# Recognition of an HhH-GPD domain by a helical minibinder

A glutamate on a helix of the target, flanked by a glutamine and a phenylalanine, placed a negative charge beside a broad stretch of hydrophobic surface. The target was an HhH-GPD domain-containing protein, and its partner was a 68-residue minibinder with three helices.

Target sequence: MLHWFSVDHNDFTKMAAKYGPKLRSALLALPGVGEETADSLLVYVFDQPAFIADKYARNLFSFLGYRRIDTYAKLKRRIKLPANFDDRDAQEFHGLIDEFGKQCKTREQFQKSFLASFSLKNSD

Starting binder sequence: EEEEEEATEANSGVSIVVIVRKALRKRYPNVLRRGRSSTREVIKFRRFILRDAVKDGRFGRRRRRRRR

Structure prediction before any mutation:
């Protein structure tokens, strides 16, 4: 465990290669690392694509009409990343959601936003 | 384990991620200007792991105290 404290970015690359598909599970096994922290580490430290289903994401998708997504895991299971979605795309998506969430905190604000047409397509 | 009775995600054949990201990207074109592999994130990860792993009682088995 203390070996996780190496300062070289090559060590993170070596760790990702060592764990391969088990990297997320290995991060989750660390004390104090929950799902959001693990996915954030995947995206920002280990250069791996992942969807970060944080509070801003849960708010946004709730405004878009998704239900039963009140926990990290529930939203994470509902949202599939496109097959060619790389780490750069994942960082962008997370940041875009963050920017939107800072400016849109209520359903009223969402209704005035440029995304409102995607959730209000029920014209009857 | 629970029924996804609301599995009414965008089932028109286009991923909701693609649609939402495209719309957000038009509105917030500079979100990636900061870059991803900043020293900040690496430093935060190191401090997070070091602080929780070393200070946490789970790793303090005292068997390692070098005895001076």
């Amino acid at each position: 465990m203390l070996h996780w404290f190496s300062v070289d970015h090559n060590d993170f690359t070596k760790m990702a290669a060592k764990y391969g598909p088990k990297l997320r599970s290995a991060l989750l096994a660390l004390p104090g690392v929950g799902e959001e922290t693990a996915d954030s580490l995947l995206v920002y430290v280990f250069d791996q694509p992942a969807f970060i289903a944080d509070k801003y994401a849960r708010n946004l998708f709730s405004f878009l009409g998704y239900r039963r997504i009140d926990t990290y895991a529930k939203l994470k299971r509902r949202i599939k990343l496109p097959a060619n979605f790389d780490d750069r795309d994942a960082q962008e998506f997370h940041g875009l959601i963050d920017e939107f969430g800072k400016q849109c905190k209520t359903r009223e604000q969402f209704q005035k936003s440029f995304l409102a047409s995607f959730s209000l397509k029920n014209s009857d | 384990e629970e029924e996804e009775e609301e599995a009414t995600e965008a089932n028109s054949g286009v991923s909701i991620v693609v649609i939402v990201r495209k719309a957000l990207r038009k509105r917030y074109p500079n979100v990636l200007r900061r870059g991803r592999s900043s020293t900040r994130e690496v430093i935060k990860f190191r401090r997070f792991i070091l602080r929780d792993a070393v200070k946490d009682g789970r790793f303090g088995r005292r068997r390692r105290r070098r005895r001076r």

In the starting model, binder helix 2 lay against target F85, F93, L96, F100 and F114 and presented arginines to that glutamate, E92. Helix 3 ran past target Y44 toward F12. All structures, and all judgments of whether binding rose, fell or held, were computed rather than measured.

Each variant was built from and compared with the best design up to that point, called the parent. Edited positions always belong to the binder.

## 1. L24I

The L24I variant was predicted to be a weaker binder than its parent. L24, on helix 2, had packed among target L96, F100, F114 and L115, whereas the variant could not be placed on the target with confidence. Isoleucine is as hydrophobic as leucine but branches closer to the backbone, so this pocket may have been sensitive to shape. The edit was dropped.

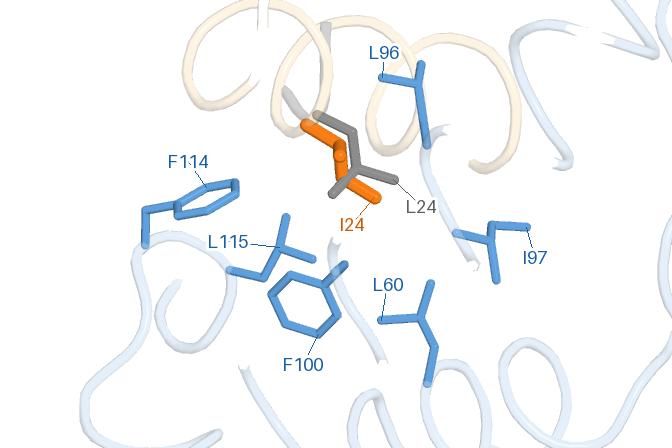
L24I near target L96, F100, F114 and L115, with the old side chain in gray, the new one in orange and target residues in blue. Each close-up shows one of several predicted models, with close polar atoms joined by dashes; a bond that most other predictions lack is treated as absent in the text.

## 2. E2Q, R25F and L32F

Together, E2Q, R25F and L32F were expected to leave the binder less able to bind the target. E2 on helix 1 had formed a salt bridge with target R77, R25 on helix 2 had paired with target E92, and L32 on helix 3 had packed against target Q91 and E92. The variant had no reliable pose. Removing charged partners and adding bulky rings could each have contributed. The parent was retained.

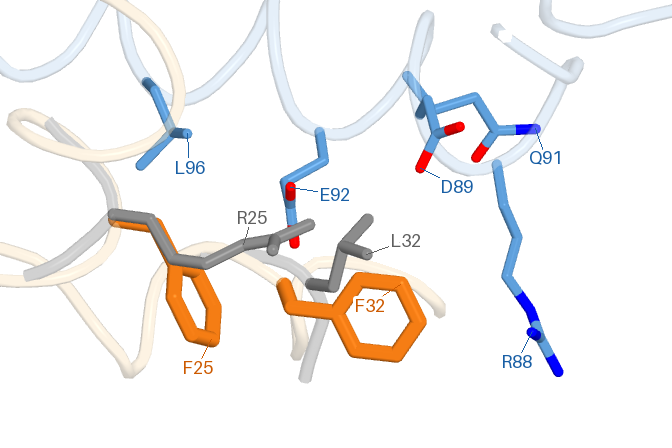
L32F and R25F near target Q91, E92 and L96.

## 3. R46K

With R46K, binding was expected to stay about level with the parent. R46, on helix 3, had only grazed target V7, and lysine kept the positive charge without finding a steady partner. The pose shifted and some contacts disappeared, including the salt bridge from binder E4 to target R78, at little apparent cost. The edit was not adopted.

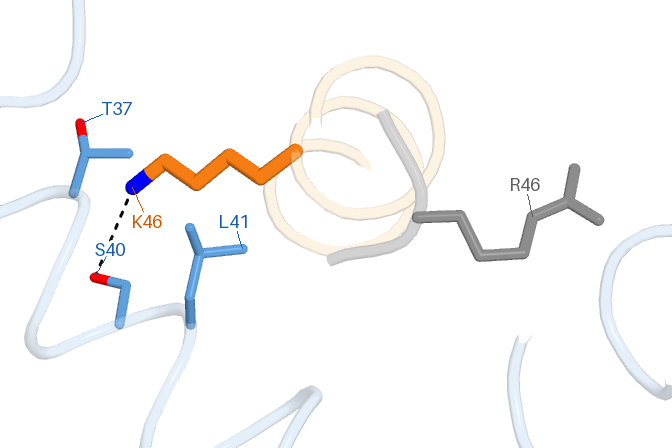
R46K near target T37, S40 and L41, with the old binder laid onto the new pose.

## 4. V14A, G35R and L50M

The combined effect of V14A, G35R and L50M on predicted binding was favorable. On helix 3, G35 had barely reached target Q91, but arginine packed on target G95 and formed a salt bridge with D98, despite the like charge of K102 nearby. M50 reached target F5 where leucine had made no steady contact, and A14 on helix 2 brushed target K80.

The pose shifted, and binder E4 lost its salt bridge. The new charge pair and the flexible methionine were plausible sources of the gain, though neither was tested alone. This variant became the parent.

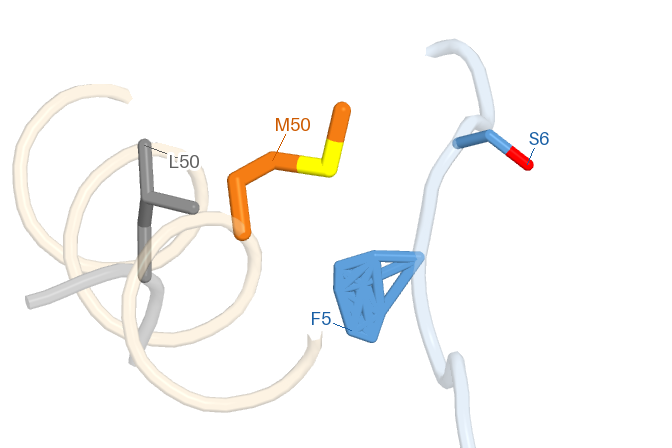
L50M near target F5 and S6.

## 5. E3L, V31A and F48R

With E3L, V31A and F48R, predicted affinity for the target improved. V31, on helix 3, had packed on target E92, G95 and L96, while the smaller alanine kept only L96. R48 gave up the phenylalanine's contacts with target G32 and V33, and L3 on helix 1 just touched target L120.

As the pose shifted, binder R25 gained packing on target E92 and L96, and binder R35 on target Y44. The edits may have let neighboring residues settle better, but their shares could not be separated. All three were carried forward.

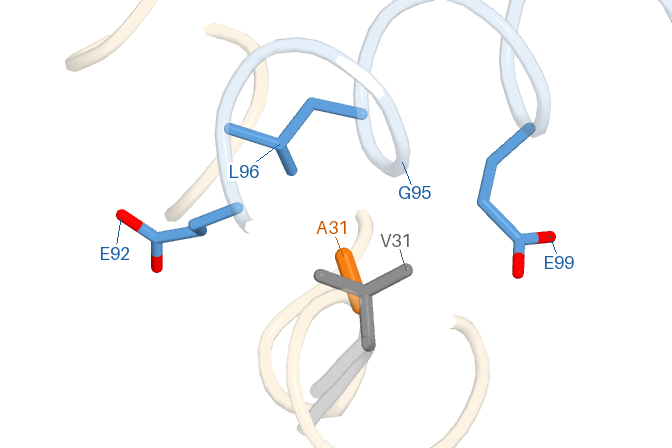
V31A near target E92, G95, L96 and E99.

## 6. R21G, R25E and I43V

One would expect the variant with R21G, R25E and I43V to bind far more weakly than the parent. R21, on helix 2, had packed on target F85 and F93 and formed salt bridges with D89 and E92. Glycine removed that side chain, while R25E put a negative charge where arginine had paired with target E92. I43V shortened a helix 3 residue resting on target Y44. No dependable pose emerged, plausibly because the acidic patch had lost its partners. The edits were discarded.

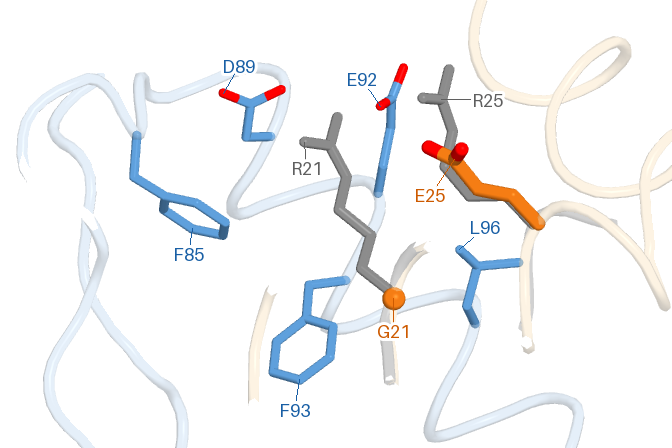
R21G and R25E near target F85, D89, E92, F93 and L96.

## 7. R47Q

Built from the same parent, the R47Q variant was the weaker binder in the prediction. Arginine and glutamine at this helix 3 position both packed on target F12 and V45, so the contacts did not explain the difference. Arginine's charge or longer reach may have mattered, and it was kept.

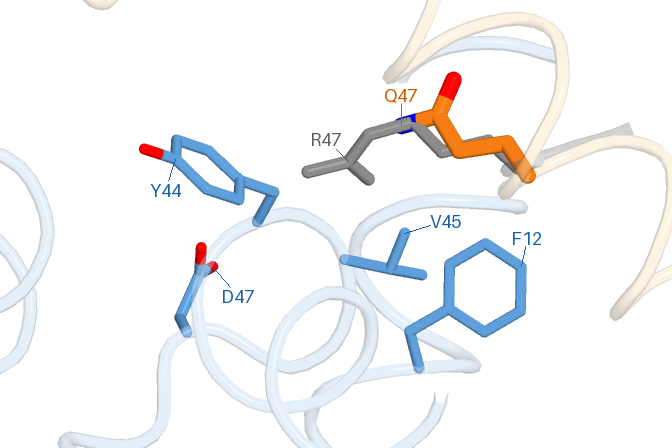
R47Q near target F12, Y44, V45 and D47.

## 8. E1W, R21S and Y28L

E1W, R21S and Y28L were predicted to leave the binder much less able to bind. Position 1 made no steady contact before or after. S21 still touched target F93 but lost F85 and the salt bridges to D89 and E92.

Y28, in the loop after helix 2, had packed on target L96, E99, F100 and F114 and hydrogen-bonded to Q103. Leucine, lacking the ring and hydroxyl, kept only E99 and F100. The pose moved, and binder L24, R25 and L32 also lost contacts. Either shortened side chain could have been responsible, and the parent stood.

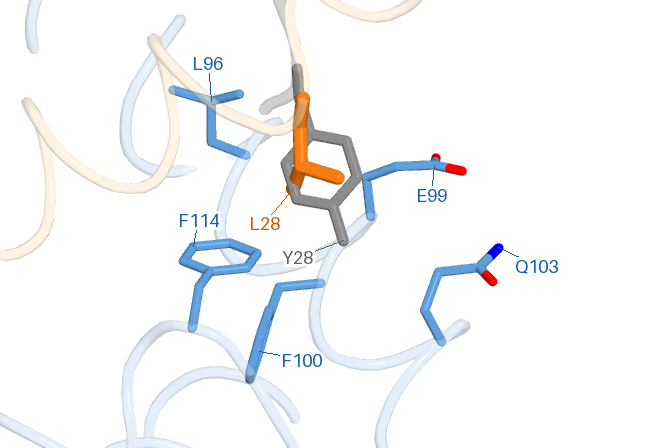
Y28L near target L96, E99, F100, Q103 and F114.

## 9. E2N, Y28V and F59A

Once E2N, Y28V and F59A were introduced, binding was expected to fall sharply. E2 had no steady partner in this parent. Valine, however, replaced the tyrosine that spanned target L96, F100 and F114, and alanine replaced a ring in the C-terminal loop that had packed on target M15, Y19, A26 and L27. The model found no convincing placement, perhaps because two separate hydrophobic patches were left underfilled. None of the edits was kept.

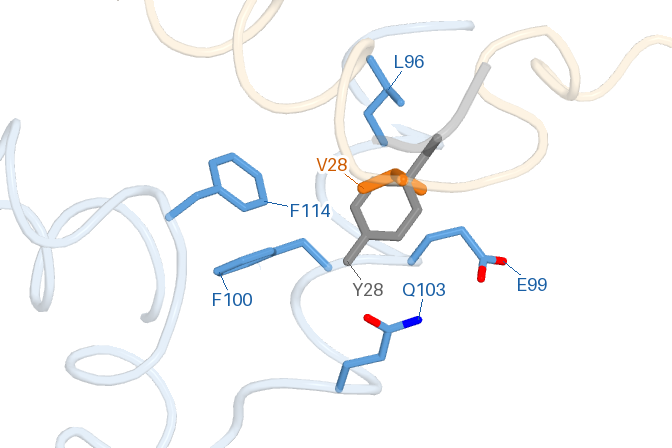
Y28V near target L96, E99, F100, Q103 and F114.

## 10. R62F

The computed effect of R62F on binding was favorable. R62, in the C-terminal loop, had no steady target contact, whereas phenylalanine packed on target M15, K18 and Y19. The backbone of binder G60 also gained a hydrogen bond to target Y19. An aromatic ring can rest against methionine, tyrosine and the hydrocarbon stem of lysine, and here it probably extended the patch begun by binder F59. This variant became the parent.

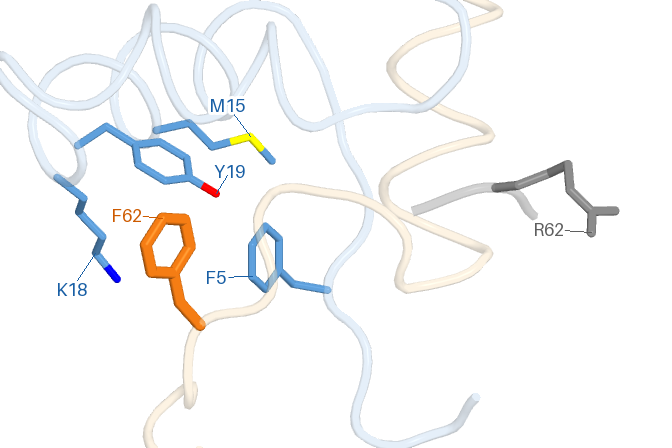
R62F near target F5, M15, K18 and Y19, with the old binder laid onto the new pose.

## 11. R46V

With R46V, modelled affinity worsened. In this parent R46 packed on target L41, while valine touched V45 instead. Binder M50 lost target L30 and L41, and binder F59 lost target M15. Lysine had been tolerated here in an earlier pose, suggesting that a long, positively charged side chain suited this helical position better than a short, branched one. Arginine stayed.

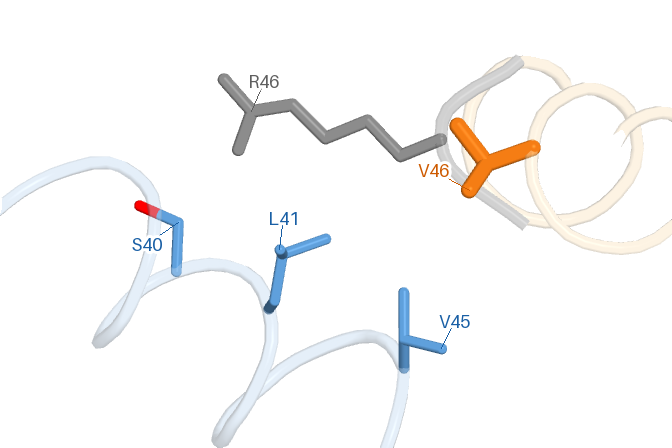
R46V near target S40, L41 and V45.

## 12. E4D

One would expect the E4D variant to bind about as tightly as the parent. E4, on helix 1, had packed on target Y66 and R67 and hydrogen-bonded to the R67 backbone. The shorter aspartate made no steady contact. Gains elsewhere may have compensated, as binder R51 reached target H9 and F12 and binder F62 reached target V7. The parent was unchanged.

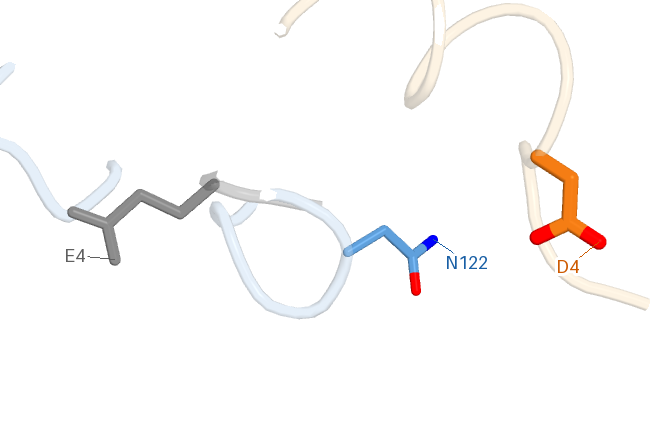
E4D near target N122, with the old binder laid onto the new pose.

## 13. L32Q, R35L and R47V

The variant carrying L32Q, R35L and R47V, all on helix 3, was predicted to be much the weaker binder. Q32 preserved packing on target Q91 and E92 and added a hydrogen bond to Q91. L35 still touched target G95 but could not reproduce arginine's salt bridge to D98 or its hydrogen bonds to Y44 and H94. V47 kept target V45 but lost F12 and the hydrogen bonds to H9 and the Y44 backbone.

Binder R25 and R36 also lost contacts. Removal of the arginines' polar network was a likely cause, though not an isolated one. The variant was set aside.

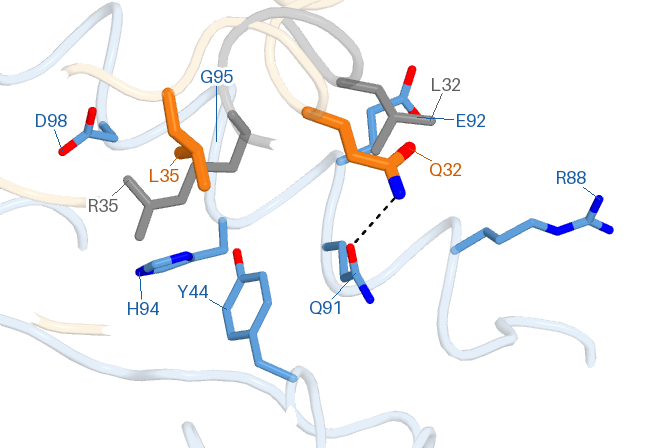
R35L and L32Q near target Y44, Q91, E92, H94, G95 and D98.

## 14. A23R, A31V and L32R

A23R, A31V and L32R were expected to leave the binder far less able to bind. R23, on helix 2, touched target L115 in place of F118, and V31 regained target E92 and G95. R32 formed salt bridges with target D89 and E92 but came close to the positively charged R88. The pose shifted, pulling binder R25 off target L96 and binder R35 off target H94 and G95. The new contacts apparently did not offset this disturbance, and the edits were dropped.

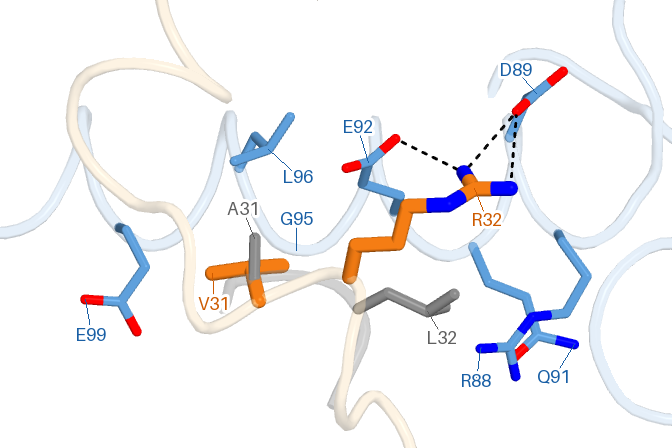
L32R and A31V near target R88, D89, E92, G95 and L96.

## 15. R25I

With R25I alone, binding was expected to decrease greatly. R25 had packed on target E92 and L96 while forming a salt bridge with E92, and the variant lacked a credible pose. Isoleucine offered hydrophobic surface without arginine's charge or reach. Along with the earlier phenylalanine and glutamate variants, this suggested a need for a long, positive side chain. R25 was retained.

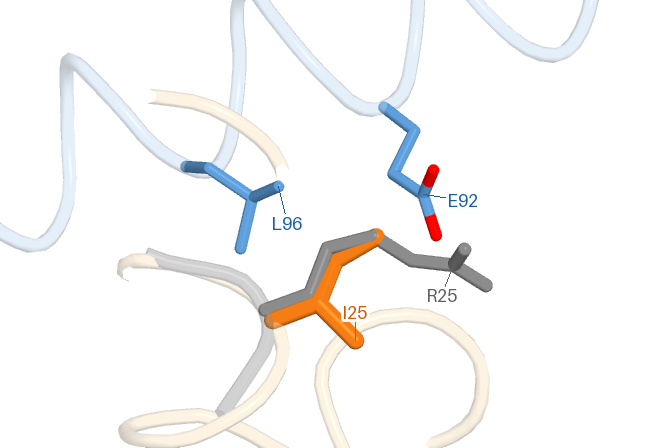
R25I near target E92 and L96.

## 16. L32R

On its own, L32R was strongly detrimental to predicted binding. Arginine gave up leucine's packing on target Q91 and formed a salt bridge with E92. In the shifted pose, binder Y28 gained packing on target Q103, but binder R25 lost target L96, and binder R35 lost target H94 and its salt bridge to D98. The added charge pair seemed to displace more useful interactions, which could also account for variant 14. Leucine stayed.

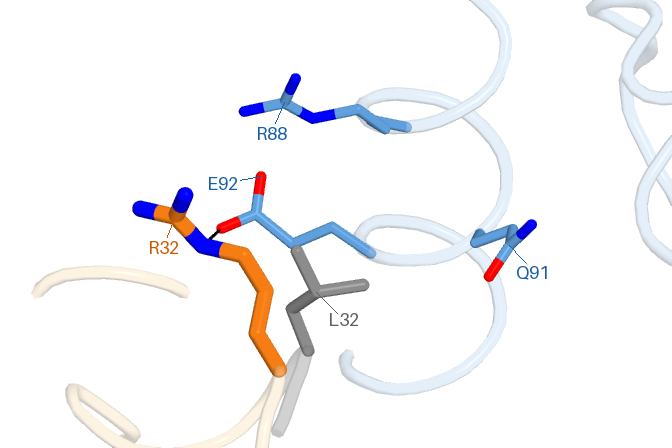
L32R near target R88, Q91 and E92.

## 17. G13D, I16M and F59Y

With G13D, I16M and F59Y, computed affinity worsened greatly. D13, in the loop before helix 2, gained a salt bridge to target R78 and a hydrogen bond to Y66. M16 kept target Y66 but exchanged F61 for L64, S119 and L120. F59 had nestled among target M15, Y19, A26, L27, L30 and F46, whereas tyrosine only skimmed T37 and L41.

The pose shifted, and binder V17 and R35 lost packing. A hydroxyl may have been hard to bury in the phenylalanine's pocket, although the other edits could also have moved the binder. The parent was kept.

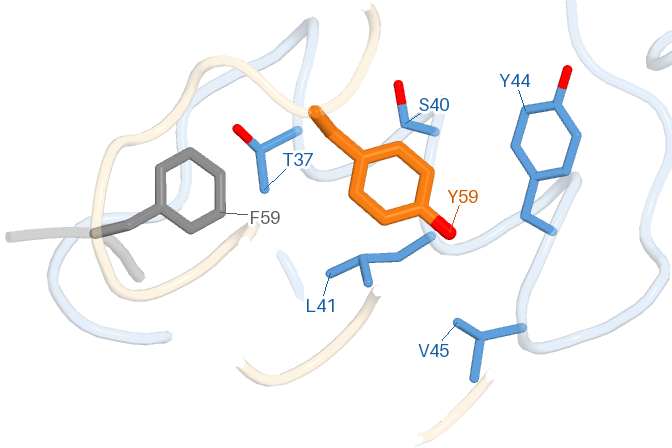
F59Y near target T37, S40, L41, Y44 and V45, with the old binder laid onto the new pose.

## 18. D56A

One would expect the D56A variant to bind far more weakly than the parent. Neither side chain at this helix 3 position made steady contact with the target, so direct contacts offered no explanation. Binder L3 gained target F118, but binder R34, R35 and F62 lost interactions with target E99, H94 and Y19, respectively. The aspartate may have helped organize the arginine-rich binder itself. It was retained.

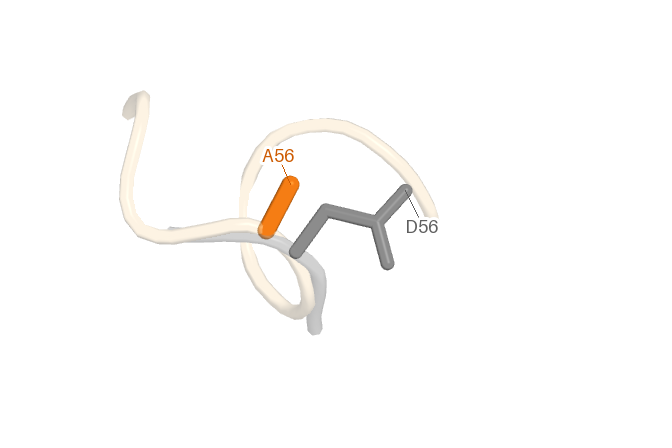
D56A, with no target residue close enough to be drawn.

## The final design

The best design was variant 10, which carried E3L, V14A, V31A, G35R, F48R, L50M and R62F. It was predicted to bind far better than the starting design, with a confidently modelled interface.

Final binder sequence: EELEEEATEANSGASIVVIVRKALRKRYPNALRRRRSSTREVIKFRRRIMRDAVKDGRFGRFRRRRRR

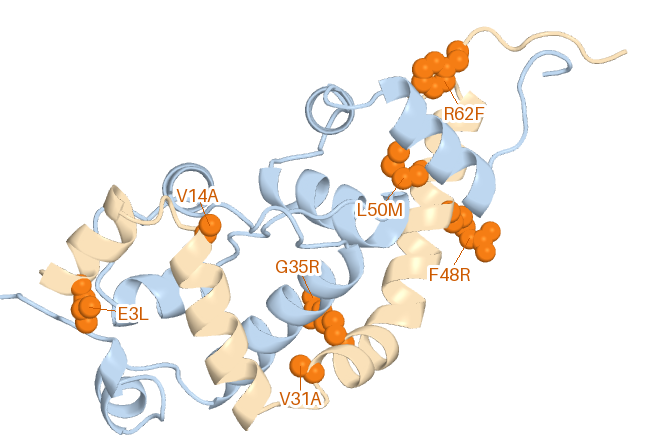
The final complex, with the target in pale blue, the binder in pale orange and side chains that differ from the start as orange spheres.

## What the target wanted from a binder

The predictions favored hydrophobic packing in two regions. In one, binder L24 and Y28 covered target L96, F100 and F114, supported by binder I16 and V17 on nearby aromatics. In the other, binder M50, F59 and F62 covered the surface around target F12, M15, Y19, L27 and F46. Single edits supported leucine at 24 and phenylalanine at 62, while the case for M50 and the rings at 28 and 59 rested on combined edits.

The models also favored long, positive side chains in particular places: binder R21 and R25 at target D89 and E92, binder R35 at target D98, and binder R46 and R47 near target L41 and V45. Of the first three, only R25 was tested alone. Beside these arginines, the best design kept a small alanine at 31 and an uncharged leucine at 32, while position 4 accepted either acidic residue.

The predictions argued against branching near the backbone at 24 or 46, removing the charge at 25 or 47, and placing arginine at 32 even though it made a salt bridge. They also favored keeping D56, despite its lack of any steady contact with the target.